# Editing a minibinder against a ribonuclease P protein

A tyrosine projecting from a helix marked the site studied on the ribonuclease P protein component from Bacillales. The site also took in hydrophobic side chains on the neighbouring strands and several arginines and lysines. An 80-residue helical minibinder was edited against it, with each step applied to the best design so far, called the working design. All structures and effects on binding were computed by a prediction model, and none was measured in a laboratory.

Target sequence: MQRRLRLTNRRDFQTVYRWGKSAANSQFVVYYRRNPNTERFRLGISASKKLGNAVVRNRLRRQIKEIVRLHVDQIQPQHDVIIIARKPSTAQDYWQMEKSLLHVLKRAGLLAGRR

Starting binder sequence: NSEEERREDSQLGIQALVSLAIENNVELSDELLVMGADAMQSTKGIRRLYRKLRKKMPRRARRRLRRAYRRLMRKLRRAQ

At the start, the binder's first helix lay against target Gln14, Arg18, Gly20 and Lys21, and its loop residue Leu28 rested on that tyrosine, target Tyr17. Its second helix covered target Val29, Tyr31 and Ile84 and formed salt bridges to target Lys50 and Arg86.

## Step 1: L33V and D38N

The pair L33V and D38N had essentially no effect on predicted binding and was not kept. In the binder's second helix, valine preserved leucine's contacts with target Tyr17, Tyr31 and Ile84, while neutral Asn38 gave up the salt bridge to target Arg86. Binder Gln15 also lost its hydrogen bond to the backbone of target Gly20. These losses carried no evident net cost.

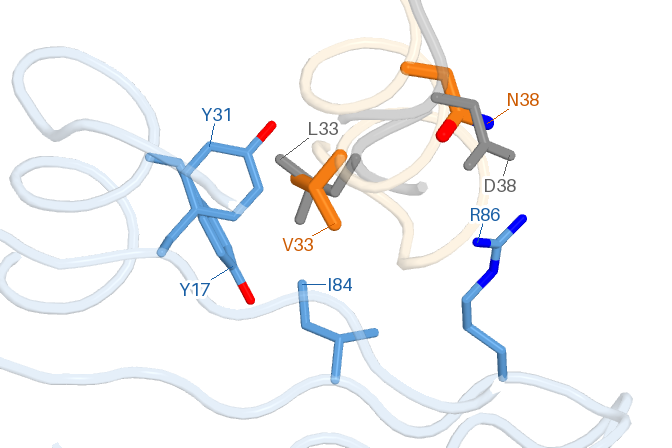
L33V and D38N beside target Tyr17, Tyr31, Ile84 and Arg86, with old side chains gray, new ones orange and target residues blue. Each close-up shows one of several predicted models, with close polar atoms joined by dashes; the text follows the consensus of the predictions, so the two can differ.

## Step 2: Q11M and D30I

The Q11M and D30I variant was expected to bind far more weakly than the working design and was discarded. Binder Gln11 had lain against target Lys21, and binder Asp30 had hydrogen-bonded to target Ser46, which isoleucine's side chain cannot do. The variant could not be placed reliably, so neither edit could be singled out.

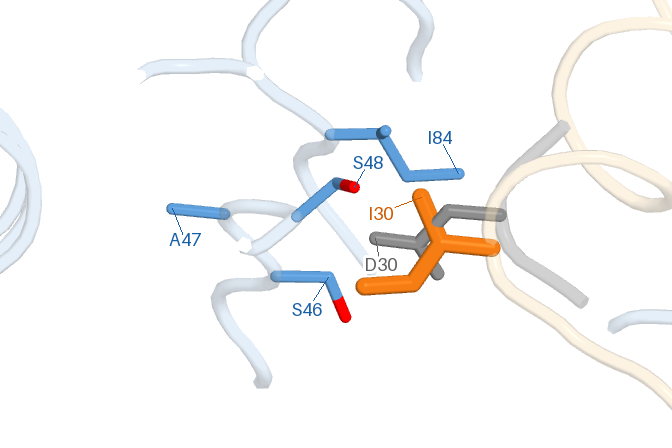
D30I beside target Ser46, Ala47, Ser48 and Ile84.

## Step 3: Q11F

When Q11F was modeled alone, the complex was greatly destabilized, and glutamine stayed. No dependable binding arrangement emerged. The polar surroundings of target Lys21 may have been a poor match for a bulky hydrophobic ring on the binder's first helix.

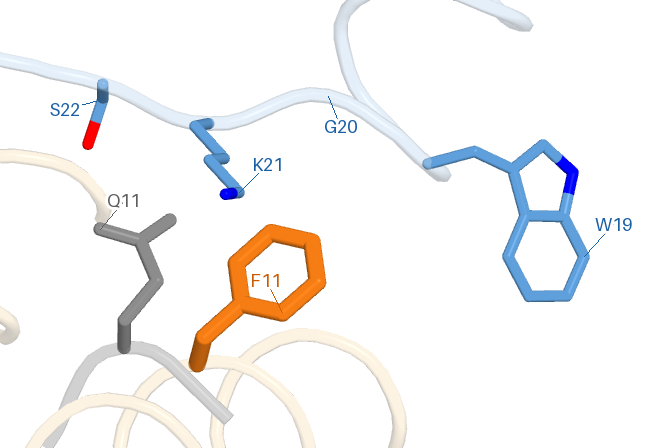
Q11F near target Trp19, Gly20, Lys21 and Ser22.

## Step 4: I22S and L28E

Together, I22S and L28E were predicted to be unfavorable and were dropped. Binder Ile22 had packed against target Gln14 and Arg18, and binder Leu28 against target Tyr17, whereas their polar replacements only grazed this helix. Contacts made by binder Gln11, Gln15 and Glu23 also disappeared, suggesting that hydrophobic packing here helped seat the whole first helix.

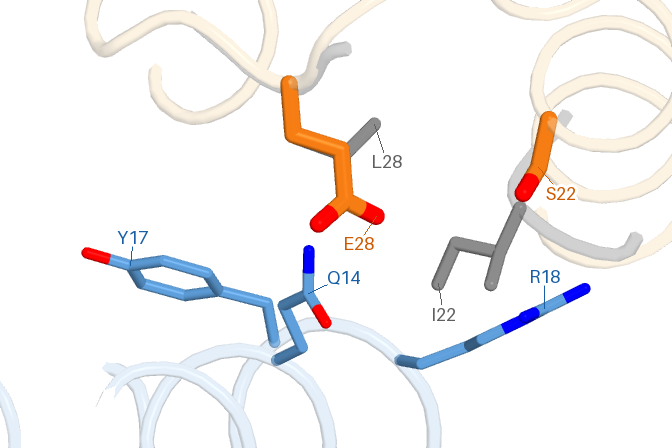
I22S and L28E with target Gln14, Tyr17 and Arg18.

## Step 5: L33Y and A37L

With L33Y and A37L, much weaker binding was expected, and the working design stood. Binder Leu33 and Ala37, a helical turn apart, had both lain against target Tyr31. Enlarging them may have overfilled the space above the target's strands, although there was no trustworthy structure to confirm this.

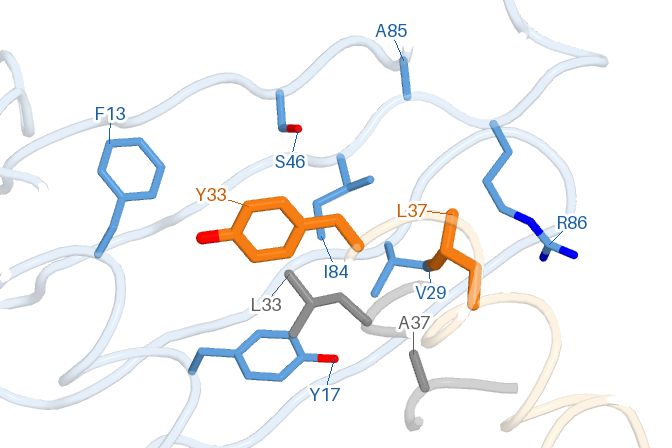
L33Y and A37L among target Phe13, Tyr17, Val29, Ile84 and Arg86.

## Step 6: L28Y

Modeling L28Y destabilized the complex, so leucine remained in the binder's loop. Tyrosine rested on target Tyr17 just as leucine had, and the contacts did not explain the decline.

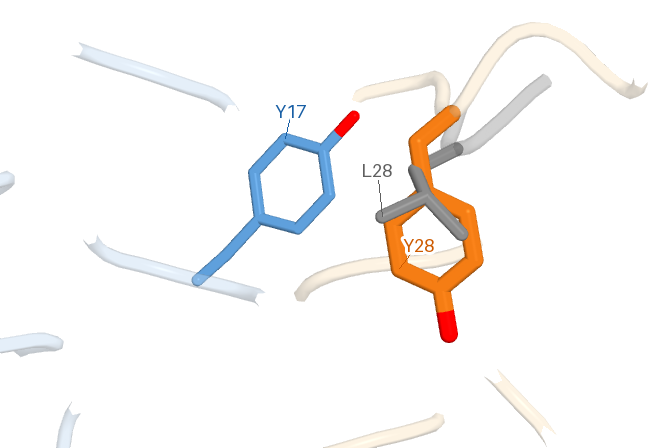
L28Y next to target Tyr17.

## Step 7: A37M

A37M was strongly unfavorable for predicted binding and was rejected. Binder Ala37 had fitted against target Val29 and Tyr31, with its backbone hydrogen-bonded to the latter. The methionine variant found no convincing placement, plausibly because so close an approach left room for little more than a methyl group.

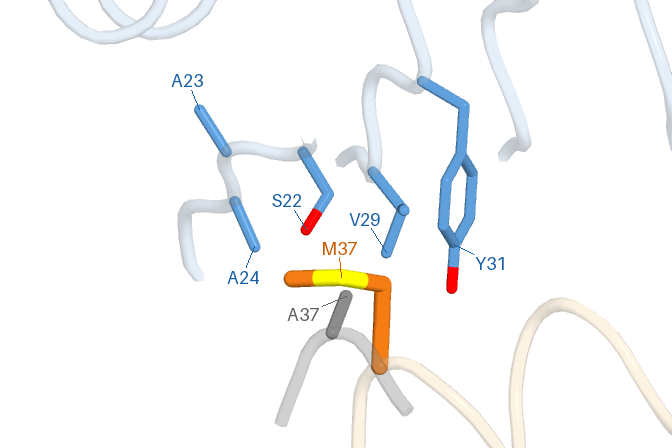
A37M with target Ser22, Ala24, Val29 and Tyr31.

## Step 8: L33M

The L33M variant was expected to bind more tightly and became the working design. Methionine kept the packing against target Tyr17 and Tyr31 and the backbone hydrogen bond to Tyr31, but lost contact with target Ile84. Binder Gln15 also lost its bond to target Gly20. A flexible side chain might have settled more easily against the two rings, but the contacts showed no reason for a gain.

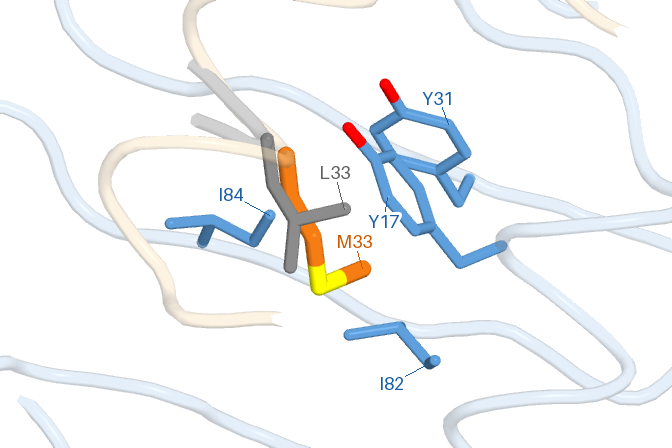
L33M among target Tyr17, Tyr31, Ile82 and Ile84.

## Step 9: Q15R and D38N

When Q15R and D38N were modeled, the complex was destabilized, and neither was retained. Binder Gln15 had touched target Trp19, and arginine added hydrogen bonds to the backbones of target Arg18 and Trp19. However, the salt bridges to target Arg18 and Arg86 were lost, as was binder Gln11's contact with target Lys21. Both edits made the binder more positive, which may have counted against it on this basic surface.

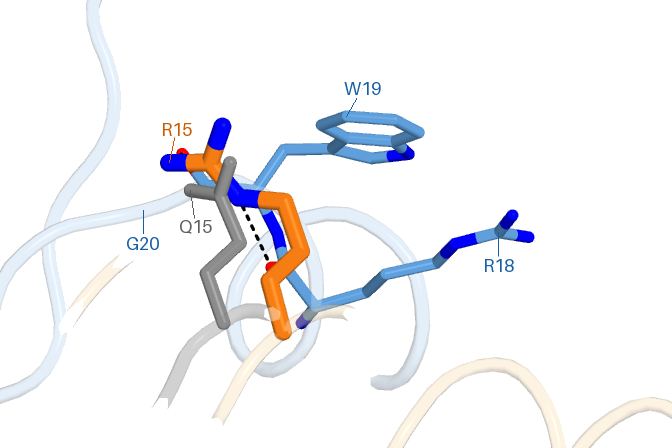
Q15R alongside target Arg18, Trp19 and Gly20.

## Step 10: M33H

The prediction for M33H was strongly unfavorable, and methionine stayed. Histidine still met target Tyr17 and Tyr31, but binder Leu28 came away from target Tyr17, and binder Asp30 from target Ile84. A rigid, polar ring probably fitted this hydrophobic patch badly enough to shift its neighbours.

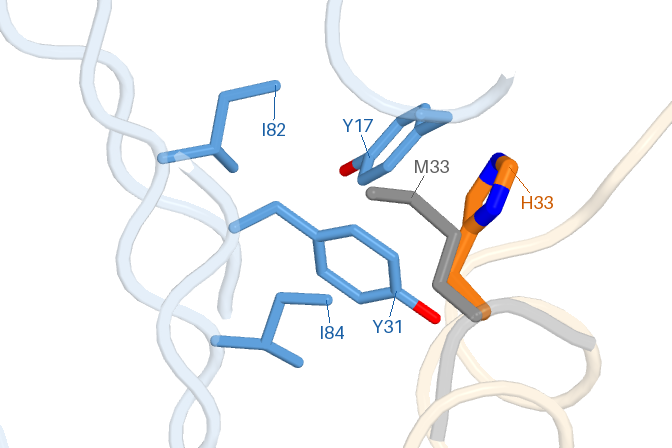
M33H among target Tyr17, Tyr31, Ile82 and Ile84.

## Step 11: Q15N and E23K

The variant carrying Q15N and E23K was expected to bind more tightly, and both edits entered the working design. On the binder's first helix, the shorter Asn15 exchanged packing against target Trp19 for a hydrogen bond to the backbone of target Gly20. Binder Lys23 replaced a salt bridge to target Arg18 with a nearby like charge, which would ordinarily be a cost. The hydrogen bond may have outweighed it, but the edits were not tested separately.

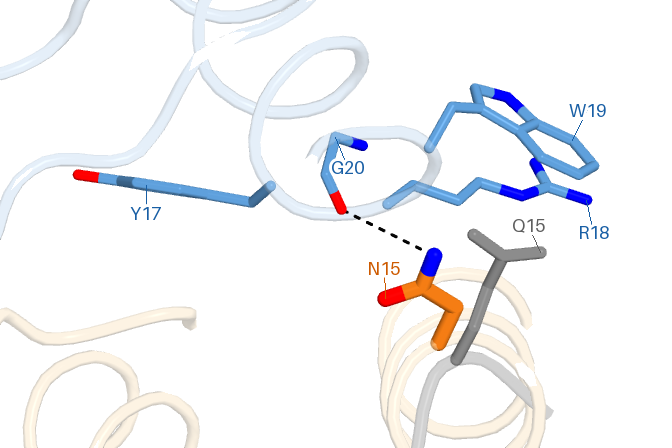
Q15N alongside target Tyr17, Arg18, Trp19 and Gly20.

## Step 12: D30F

D30F greatly destabilized the modeled complex and was discarded. Binder Asp30, early in the second helix, had hydrogen-bonded to target Ser46 and the backbone of target Ser48. Phenylalanine instead packed against target Phe13, Ser46 and Ile84. New contacts formed with target Gln14 and Tyr17, while binder Asn15 lost its bond to target Gly20. The added packing apparently could not replace the lost polar interactions.

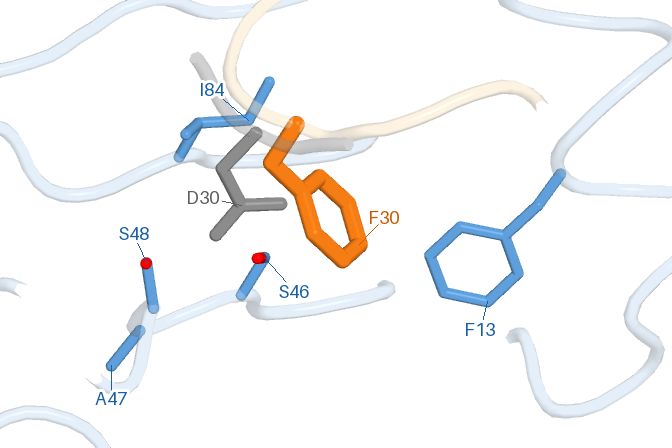
D30F with target Phe13, Ser46, Ser48 and Ile84.

## Step 13: M33L

M33L, a return to the starting residue, was predicted to be favorable and was kept. Leucine held on to target Tyr17 and Tyr31 and regained target Ile84, while binder Val18 came into contact with target Tyr17. Because this reversed the preference in step 8, the choice between leucine and methionine may have depended on the intervening edits to the first helix.

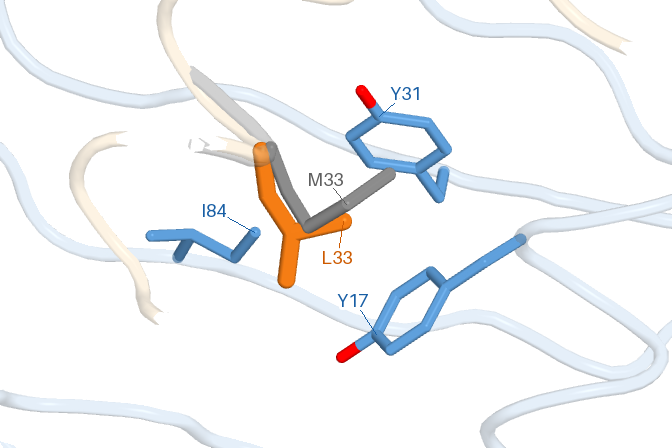
M33L with target Tyr17, Tyr31 and Ile84.

## Step 14: V18A and I22V

The V18A and I22V variant was expected to bind far more weakly and was set aside. Binder Ala18 still touched target Tyr17, and binder Val22 still touched target Gln14 and Arg18. Binder Ser19 lost contact with target Arg18, while binder Leu28 gained target Gln14. Trimming two side chains on the first helix may have loosened the packing, though the contacts hardly accounted for so large a decline.

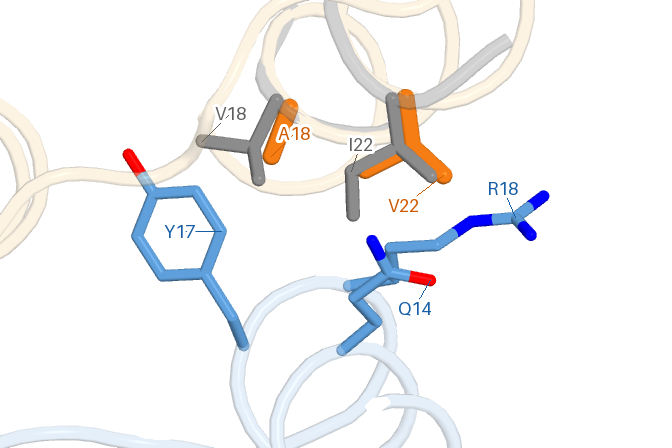
V18A and I22V facing target Gln14, Tyr17 and Arg18.

## Step 15: L28F

When L28F was modeled, the complex was greatly destabilized, and leucine was retained. Phenylalanine reached target Gln14 as well as Tyr17, but binder Ile22 and Val18 lost their respective contacts with those residues. Binder Gln11 also switched its hydrogen bonding from target Gly20 to Ser22. As with tyrosine in step 6, a ring seemed to suit the loop poorly, here perhaps by displacing the first helix.

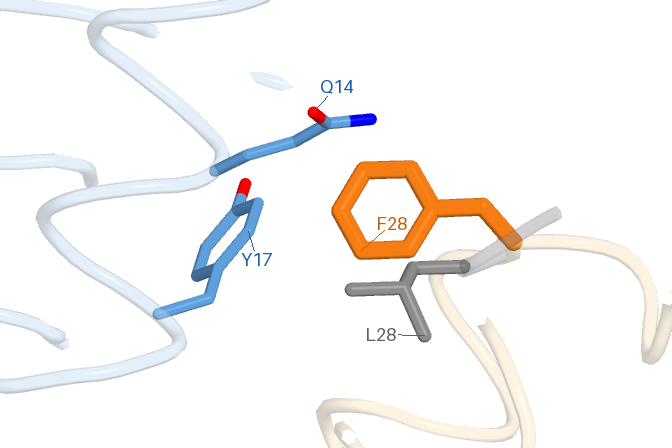
L28F next to target Gln14 and Tyr17.

## Step 16: I22Q and A37I

In combination, I22Q and A37I were computed to be strongly unfavorable and were not adopted. The variant had no reliable position on the target. Glutamine put a polar group where isoleucine had packed against target Gln14 and Arg18, and binder Ile37 added branched bulk where alanine had met target Val29. Crowding would agree with step 7, but either edit could have contributed.

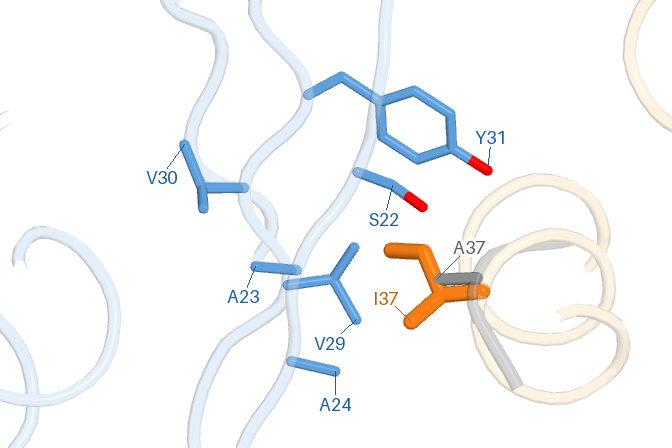
A37I laid onto the earlier design's pose, with target Ser22, Ala24, Val29 and Tyr31.

## Step 17: Q11N and V18L

With Q11N and V18L, tighter binding was expected, and the variant became the working design. Binder Asn11 stayed against target Lys21 but lacked glutamine's hydrogen bond to the backbone of target Gly20. Binder Leu18 only brushed target Tyr17 and Tyr31, whereas valine had packed against Tyr17. These contacts left the gain unexplained, and neither edit could be credited alone.

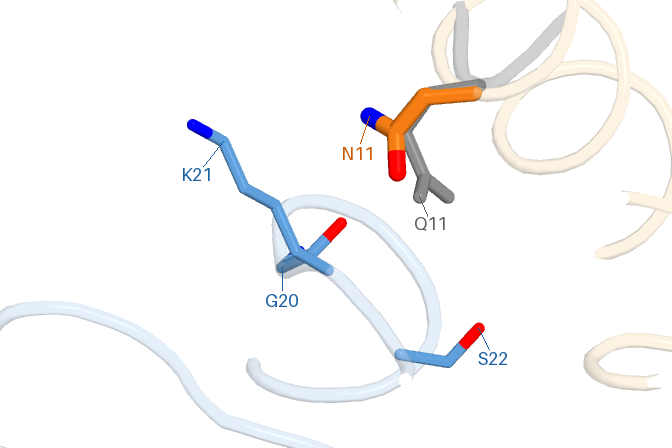
Q11N near target Gly20, Lys21 and Ser22.

## Step 18: E27L and L28N

Modeling E27L and L28N severely destabilized the complex, and the binder's loop was left unchanged. Binder Glu27 had made no consistent contact with the target, whereas Leu28 had covered target Tyr17. Losing that hydrophobic cover seemed the likelier cause, although the edits came together and yielded no dependable structure.

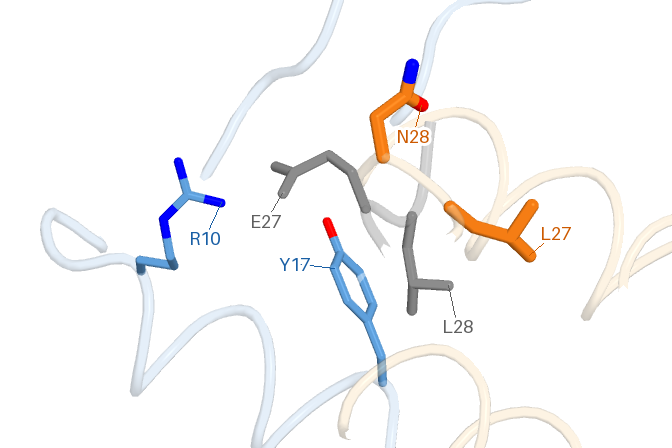
E27L and L28N laid onto the earlier design's pose, with target Arg10 and Tyr17.

## Step 19: A37L

A37L alone was strongly unfavorable in the prediction and was rejected. Alanine had sat against target Val29 with a backbone hydrogen bond to target Tyr31, but with leucine the binder could not be placed with confidence. This isolated one edit from step 5 and again pointed to a lack of room.

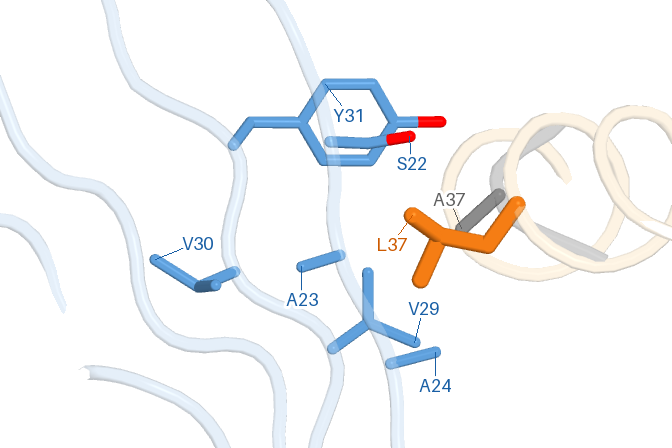
A37L laid onto the earlier design's pose, with target Ser22, Ala24, Val29 and Tyr31.

## The final design

The best design was the one from step 17, which carried Q11N, Q15N, V18L and E23K. It was predicted to bind far better than the starting design, and its interface was modeled with confidence.

Final binder sequence: NSEEERREDSNLGINALLSLAIKNNVELSDELLVMGADAMQSTKGIRRLYRKLRKKMPRRARRRLRRAYRRLMRKLRRAQ

All the lasting edits lay in the first helix. There, binder Asn15 hydrogen-bonded to the backbones of target Arg18 and Gly20, and binder Ser19 also hydrogen-bonded to target Arg18.

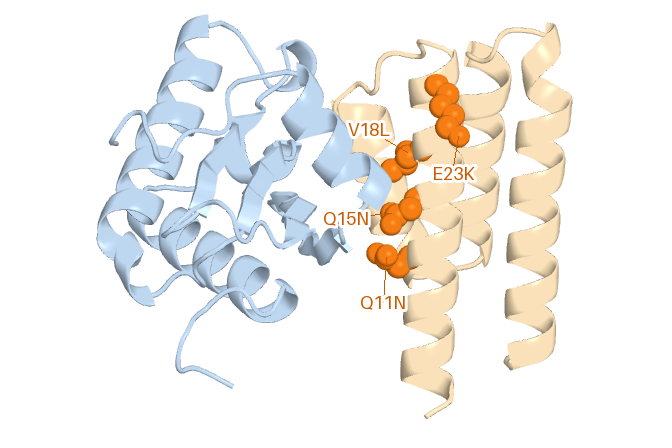
The final complex, with the target pale blue, the binder pale orange and side chains that differ from the start as orange spheres.

## What the target wants from a binder

The predictions favored closely fitted aliphatic side chains at the centre of the interface. Binder position 33 suited leucine or methionine against target Tyr17 and Tyr31, and tolerated valine in a paired edit. Position 28 favored leucine against target Tyr17, and position 37 favored alanine beside target Val29. Isoleucine remained best at binder position 22, against target Gln14 and Arg18, although its replacements were only tried in pairs.

Around this centre, the predictions favored short polar side chains on the binder: Asp30 bonding to target Ser46 and Ser48, Asn15 bonding to the target backbone, and Asn11 beside target Lys21. The gains with Asn15 and Asn11 were shared with Lys23 and Leu18, respectively. Binder Glu31 and Asp38 kept their salt bridges to target Lys50 and Arg86, but charge pairing alone was a poor guide, since one variant lost a bridge without net cost and another improved.

The edits to avoid, by these predictions, were larger residues at binder position 37, aromatic rings at 11, 28, 30 or 33, polar replacements in the hydrophobic pair at 22 and 28, and trimming 18 and 22 together.